Mutating a minibinder against a Micrococcaceae TIGR03089 family protein

A helix-borne tryptophan marked this site on the target, a TIGR03089 family protein from Micrococcaceae, alongside a strand and a loop bearing leucine and methionine. Nothing was tested at the bench, so all structures and effects on binding are model predictions.

Target: MSTDTNSLSPVEALLSPYRHSTHPWLTWYSLSGERVELSGRVFDNWVAKSANLLDEEFDLAPGDVVGIDMSGHWKSAALALACWHLGAELHCVAPGENPGNVDLFITASPQTLNVDGSVEVLVVPLPSLSMSFDGELPVGATDYASEVRSYADSYFPSPIDTTAVALRHESKMLSFVDLFTQGQSPTGTTLVTTAWPLERLLPAFIGLWSKGTSVVLVEEGVAITEGMLQGERVINTLDQKS

Starting 65-residue binder: VIIRRIDDGDDDWWVPEIGRVEPDDDDDDDDIIRVTVFVLWKNDNGEIDYMIVRPKMPASELDKL

In silico complex, binder last:
């Protein structure tokens, strides 16, 4: 069983030591040429706003299931931790795949949406400066970019059952205790690409962040140059086939 | 550097504009620039938080930020 101090809320335990840090926590490079840097303070802010949105708009609660078809992205990272703040299970699926029985579906690709009409939908515009989704929003769907800004930037989690499922992909699942228990992770700023699927990226992020390691997330297809590695002070690079 | 205010209807959310525009050093297109954008907002404690976004874009599209 997890210790009481470390298991009151695993996301809170992960984020709170860095909540006031202005040092990089997550740096994002996109194929469109964006570089986005989030400090521990700012990343925590996005997680809190996202958790408040999920709580207030969708009544997301422990044991609820959230389907997600996004690749790695700074927004998908924040939303994943927000779901876990609320004690929900995250079910990663491929775009266009029917997620089965879910309470909420989070997508950046609403044009490929394949869910029952009763499933709530949260649409995530990917451009970091976007104020709203640029395109036709499915009827009844919520636009993350336009809605998240109005939510409080502090979230006060309730204790959760850490034996519950936190992350699912196909037949594989990890409980909260599996996901948030520290294993061996590299120290020093670590680069990984979105060639890693989200269900593999998220446990890696948690392992790295639990050691105080900054993550550089690079969209697949972006050139990883010596200038990038030096400028970001990258110490380690995770290889999908290692 | 361009500072962009995210206006959510709360009078306490604003971003003063500070711009720095640099040519892209790669060989793709002479009209492509890299812009540094500070996105700021006022947090629940009344302090200013920010994030830094550095897009590449055609110079002709700068007004769209």
């Amino acid at each position: 069983m997890s210790t009481d101090t470390n298991s009151l809320s695993p996301v809170e335990a992960l984020l709170s030591p860095y909540r006031h840090s202005t040092h990089p926590w997550l740096t994002w490079y996109s194929l469109s040429g964006e570089r986005v840097e989030l400090s521990g303070r700012v990343f925590d802010n996005w997680v809190a706003k996202s958790a408040n949105l999920l709580d207030e708009e969708f009544d997301l609660a422990p044991g609820d299931v959230v389907g997600i078809d996004m690749s790695g992205h700074w927004k998908s990272a924040a939303l994943a931790l927000a779901c876990w703040h609320l004690g929900a299970e995250l079910h990663c699926v491929a775009p266009g795949e029917n997620p089965g029985n879910v309470d909420l579906f989070i997508t950046a690709s609403p044009q490929t949406l394949n869910v029952d009409g009763s499933v709530e939908v949260l649409v995530v515009p990917l451009p970091s400066l976007s104020m709203s989704f640029d395109g036709e929003l499915p009827v009844g769907a919520t636009d993350y970019a336009s809605e998240v800004r109005s939510y409080a930037d502090s979230y006060f989690p309730s204790p959760i059952d850490t034996t519950a499922v936190a992350l699912r992909h196909e037949s594989k699942m990890l409980s909260f205790v599996d996901l948030f228990t520290q294993g061996q992770s590299p120290t020093g700023t670590t680069l990984v690409t979105t060639a890693w699927p989200l269900e593999r990226l998220l446990p890696a992020f948690i392992g790295l962040w639990s050691k105080g390691t900054s993550v550089v997330l690079v969209e697949e297809g972006v050139a990883i140059t010596e200038g990038m590695l030096q400028g970001e002070r990258v110490i380690n690079t995770l290889d999908q086939k290692s | 550097v361009i500072i962009r205010r995210i206006d959510d209807g709360d009078d306490d959310w604003w971003v003063p504009e500070i711009g720095r525009v640099e040519p892209d050093d790669d060989d793709d297109d002479d009209d492509i620039i890299r812009v540094t954008v500070f996105v700021l907002w006022k947090n629940d404690n009344g302090e200013i938080d920010y994030m830094i976004v550095r897009p590449k874009m055609p110079a002709s599209e700068l007004d769209k930020l």

The binder's fourth strand paired with the target's backbone at R35 and E37, while its M51 lay against that tryptophan, W46. Each variant was compared with the working design, the best so far. Mutations always refer to the binder.

The first variant combined W41N and E47W. W41 had rested on the target's V42 and N45, and E47 had formed a salt bridge with its R41. The prediction came out level. Both replacements only grazed the target, suggesting that neither original contact was essential.

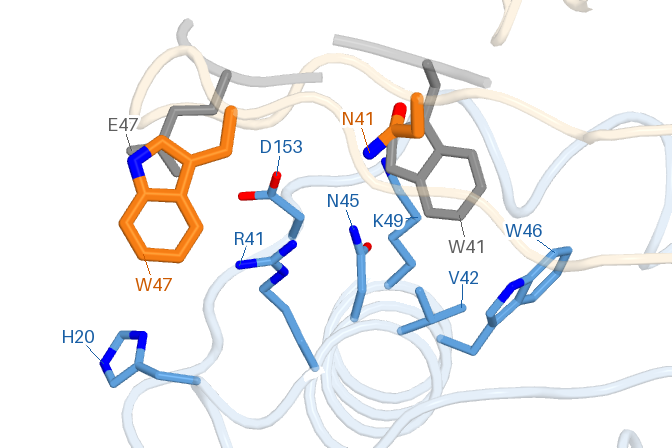
W41N and E47W near target R41, V42 and N45, with old side chains gray, new ones orange and target residues blue. The close-ups each come from a single predicted structure, whose polar contacts are dashed; some don't hold up in repeat predictions, and the text doesn't count them.

V53Y and K56Y changed a valine nestled against the target's V36, S128 and L129, and a lysine skimming its S32 and G33. This variant ranked lower, with no reliable pose. Tyrosine may have been too bulky for the valine's space, though K56Y was not tested separately.

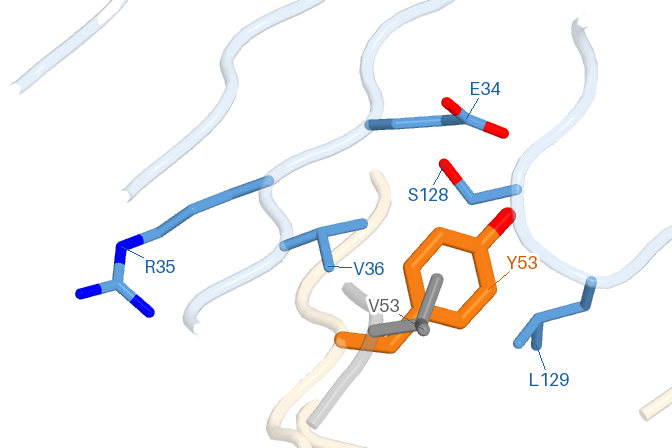
V53Y beside target V36, S128 and L129.

Next came I52M, R54D and K56E, at the residues paired with the target's E37 and R35 and at the same lysine. They came out behind in the prediction, and the binder could not be placed confidently. Aspartate favors strands poorly and may have loosened the pairing.

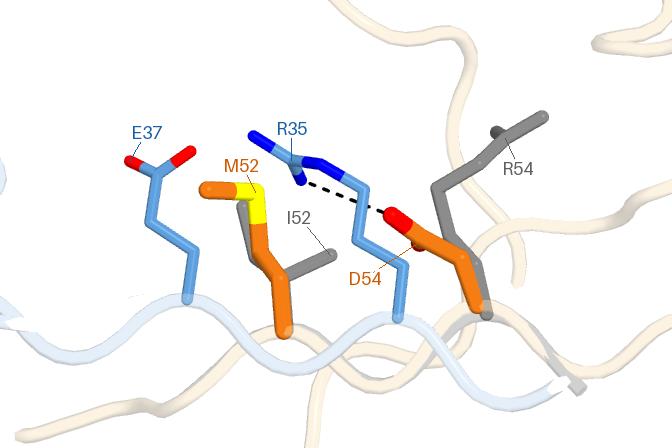
R54D and I52M with target R35 and E37.

D44N altered a loop residue hydrogen-bonded to the target's D153 despite their like charges, while R54L altered the strand partner of its R35. The pair ranked lower. No dependable pose emerged, leaving the cause unclear.

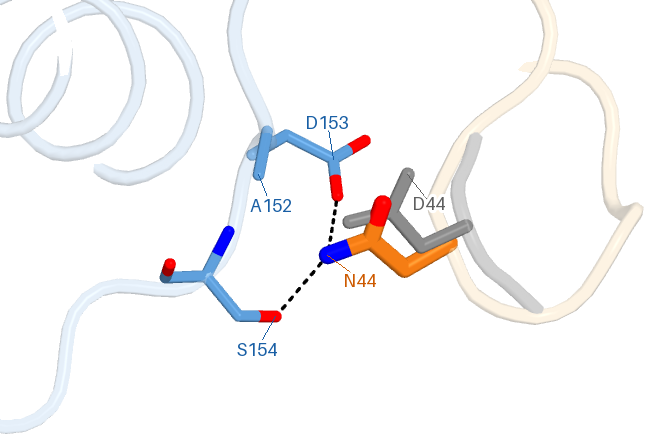
D44N near target A152, D153 and S154.

D44Y revisited that loop together with D49P, which replaced an aspartate salt-bridged to the target's R41 and hydrogen-bonded to its N45. The ranking held steady. Y44 kept a backbone hydrogen bond to D153 and P49 leaned on R41, so neither binder carboxylate seemed indispensable.

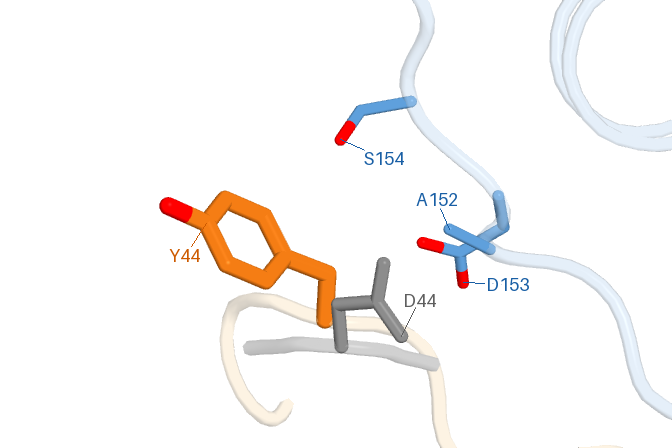
D44Y near target A152, D153 and S154.

D8L, W41M and R54T changed residues touching the target's R149, its V42 and N45, and its R35 backbone, respectively. This variant tied with the working design. All the replacements kept those contacts, plausibly because methionine preserved a nonpolar surface and threonine suits strands.

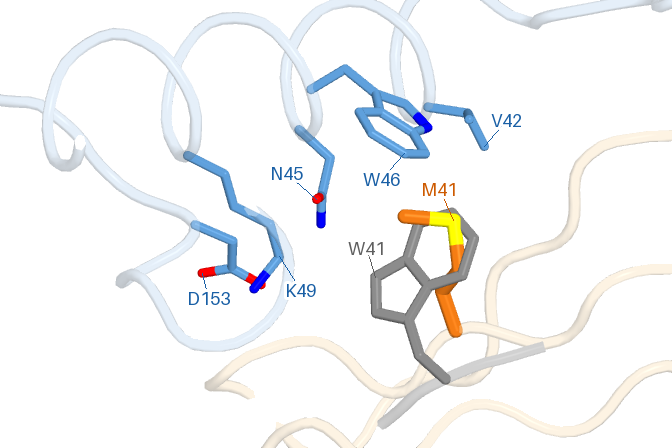
W41M with target V42, N45 and W46.

R4Q and D8E followed. R4 had hydrogen-bonded to the target's L129 backbone and lain against L129 and M131, while D8 had met its R149. The ranking was about the same. Neither new residue held a steady contact, so these interactions apparently contributed little.

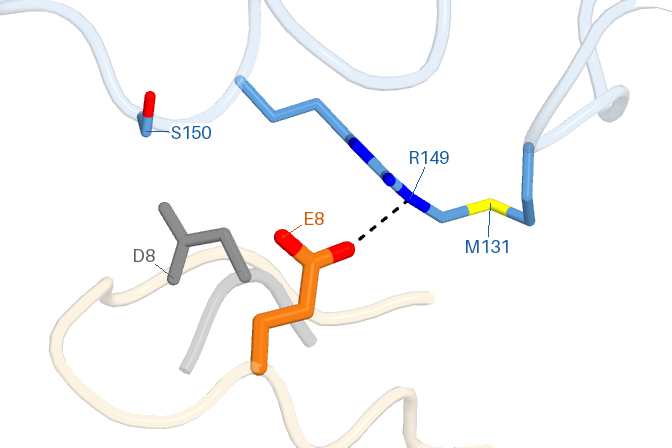
D8E near target M131, R149 and S150.

R4K, V39T and D44S changed that same arginine, a valine brushing the target's L129, and the aspartate at its D153. The variant fell behind in the prediction and had no trustworthy pose. Since positions 4 and 44 had tolerated other changes, the more polar residue at 39 was one suspect.

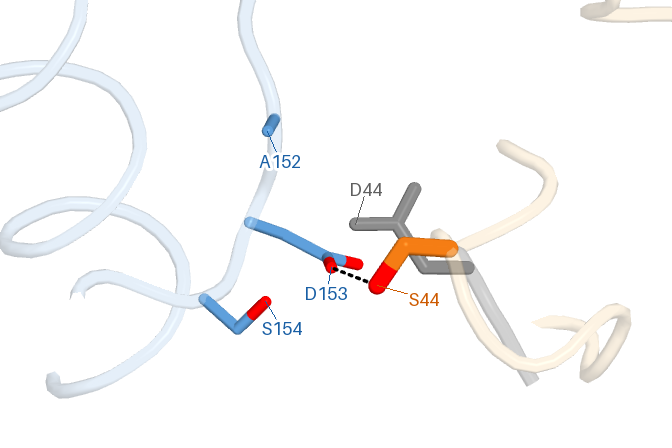
D44S near target A152, D153 and S154.

I6L, at a residue resting on the target's M131 and R149, was paired with D8E, also beside R149. They ranked level with the working design. L6 now touched W46 and R149, and E8 formed a salt bridge with R149, but the rearrangement brought no evident benefit.

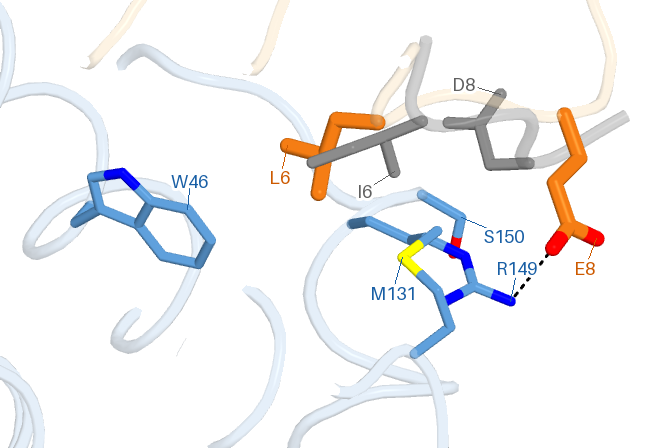
I6L and D8E with target W46, M131 and R149.

D12K, D25P and N43R came next. Neither aspartate had a steady target contact, and N43 only skirted the target's R41, N45 and D153. The variant came out far ahead in the prediction and became the working design. K12 hydrogen-bonded to the target's S150 and Y151 backbone, despite the like charge of its K49 nearby. R43 lay against N45 and D153, while P25 stayed off the interface. The binder's unchanged W14 also settled onto the target's W46, K49 and R149. That new aromatic packing may have mattered greatly, but no single mutation could be credited.

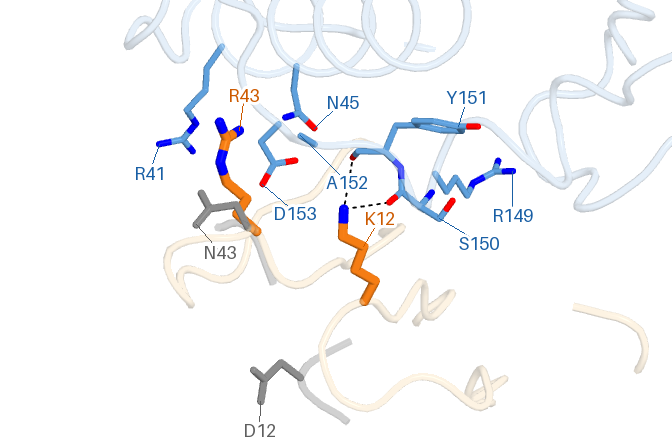
D12K and N43R near target N45, S150, Y151 and D153, with the old binder laid onto the new pose.

R5L changed a residue with no lasting target contact, and R54Q the partner of the target's R35. The ranking barely moved. L5 remained out of contact, while Q54 kept the pairing and added a hydrogen bond to R35, again suggesting that arginine was optional there.

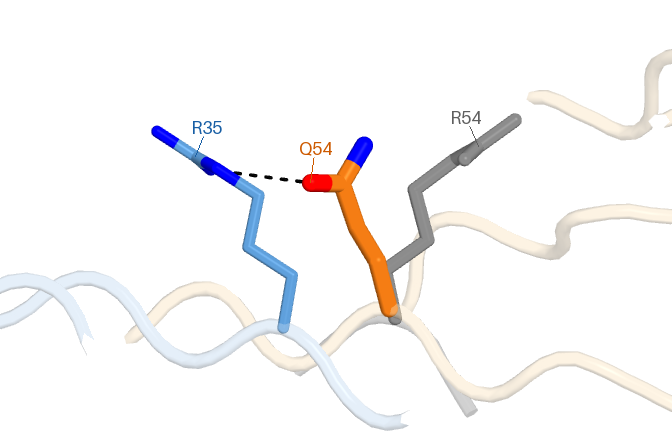
R54Q beside target R35.

Y50N, I52V and R54G all fell in the fourth strand, where the old residues grazed the target's V42 and paired with its E37 and R35. This set ranked lower. Those contacts survived and so did not explain the drop, although glycine's flexibility may have destabilized the strand.

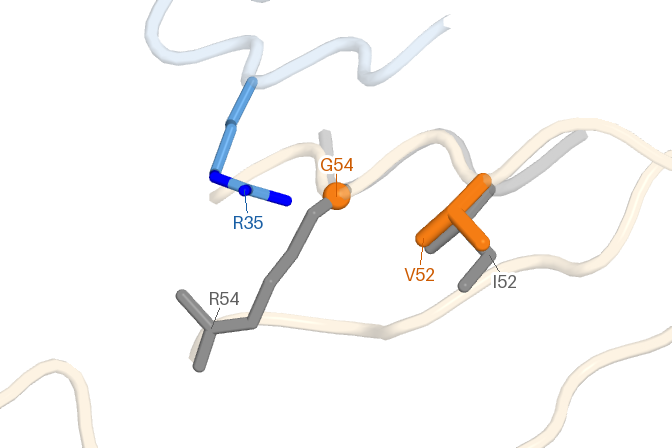
I52V and R54G with target R35.

P16N replaced a proline with no steady target contact, and K56R a lysine lying on the target's G33. The pair ranked higher and was carried forward. N16 lightly touched the target's L129, and R56 stayed on G33. Removing proline may have regularized the second strand, but the contacts offered little explanation.

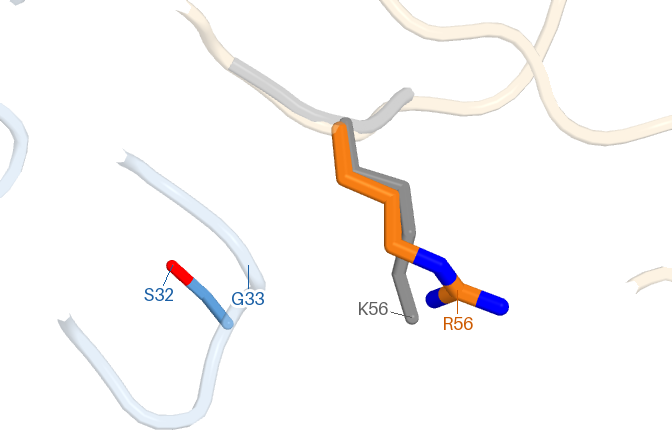
K56R beside target S32 and G33.

R43N, R54T and R56K changed arginines at the target's N45 and D153, its R35, and its G33, respectively. They came out behind in the prediction. N43 made only glancing contact and the binder's W41 lost a hydrogen bond to N45, while T54 and K56 kept the old contacts. As R54T had been tolerated earlier, the two reversions were the likelier cause.

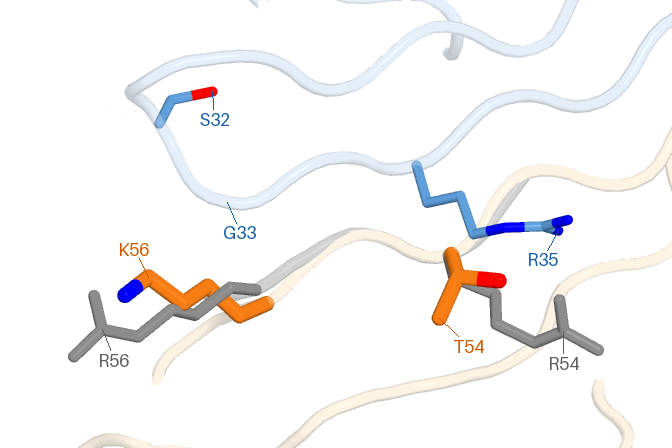
R54T and R56K with target S32, G33 and R35.

V37P and M51Q replaced a valine on the target's L129 and the methionine against its V42, W46 and W74. The variant ranked far lower, without a credible pose. Proline could have disrupted the third strand, and glutamine would have put a polar amide into a hydrophobic patch. Either might have sufficed.

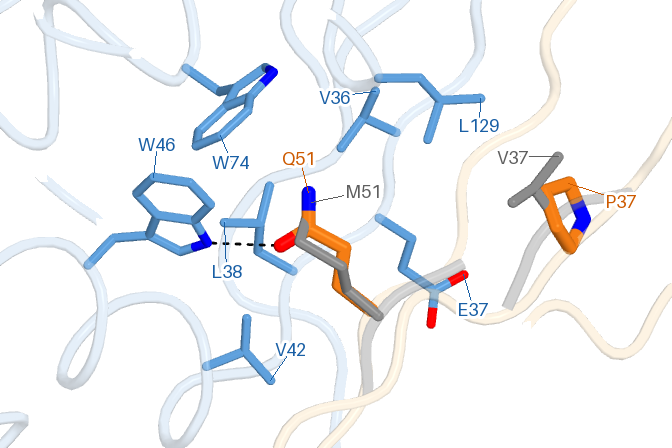
M51Q and V37P near target V42, W46, W74 and L129.

D8L and D30P changed two aspartates that had no steady target contact in the working design. They came out ahead in the prediction and were kept. L8 lay against the target's R149 and S150, and the binder's N16 gained a hydrogen bond to the L129 backbone, though K12 and R43 lost some packing. P30 stayed clear of the target. Leucine may have suited the arginine's nonpolar stem, but an earlier variant containing D8L had only tied, so the surrounding changes or loop stiffening by proline may have mattered.

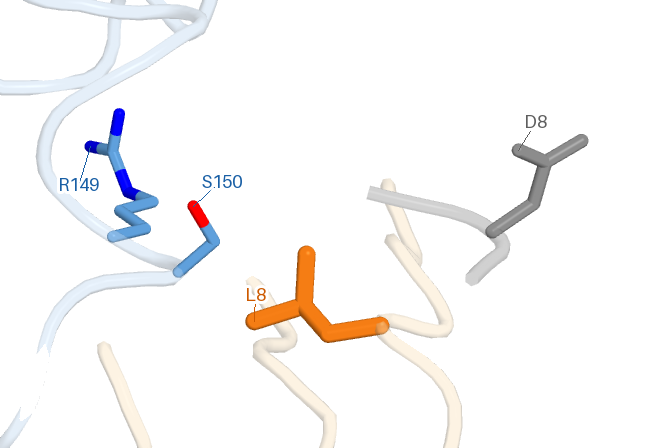
D8L beside target R149 and S150, with the old binder laid onto the new pose.

W14S and D44R replaced the tryptophan on the target's W46, K49 and R149 and the aspartate bonded to its D153. This pair finished far behind in the prediction. S14 lost steady contact, R44 merely brushed the target's A152 and D153, and N16 lost its hydrogen bond. Losing the large ring was a plausible cause, though D44R was not tested alone.

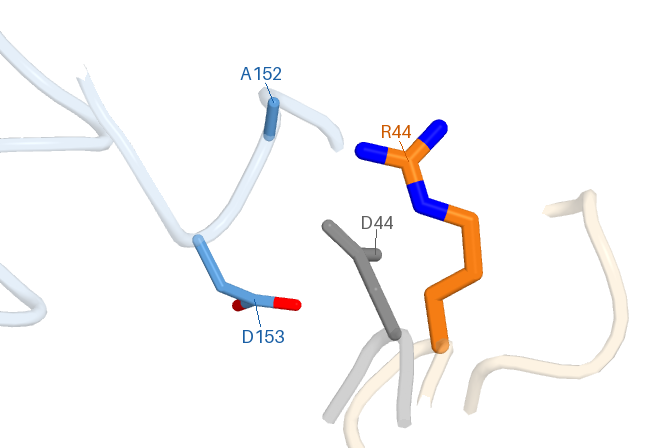
D44R near target A152 and D153.

The best design overall carried D8L, D12K, P16N, D25P, D30P, N43R and K56R. It ranked far higher than the start and had a confidently predicted interface.

Final sequence: VIIRRIDLGDDKWWVNEIGRVEPDPDDDDPDIIRVTVFVLWKRDNGEIDYMIVRPRMPASELDKL

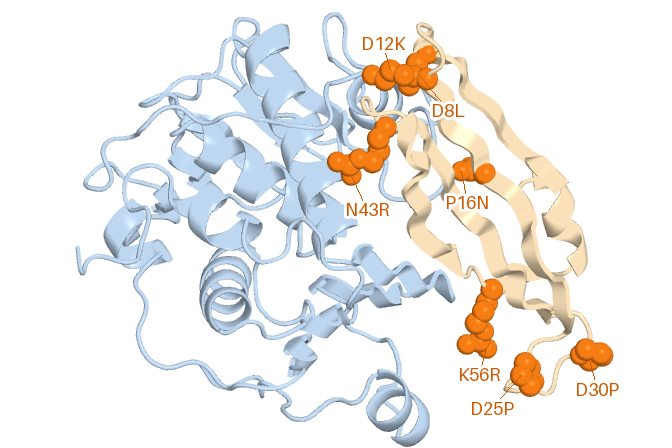
The final complex, with the target pale blue, the binder pale orange and side chains that differ from the start as orange spheres.

Taken together, the predictions favored hydrophobic cover for the target's helical patch, with a large aromatic at binder position 14 over W46, K49 and R149, and methionine at 51 against V42, W46 and W74. They also favored compact nonpolar residues at binder positions 37 and 53 around the target's L129, and an intact strand pairing with its R35, where binder position 54 accepted arginine, threonine or glutamine. At the rim, the preferred binder had leucine at 8, lysine at 12, asparagine at 16 and arginines at 43 and 56, and it kept aspartate at 44 against the target's D153.

The predictions disfavored variants with small or polar replacements at binder positions 14 and 51, proline at 37, a bulky ring at 53, or glycine, aspartate or leucine at 54. Salt bridges to the target's R41 and R149 appeared to matter little. Because every variant combined mutations, each of these preferences remained an inference.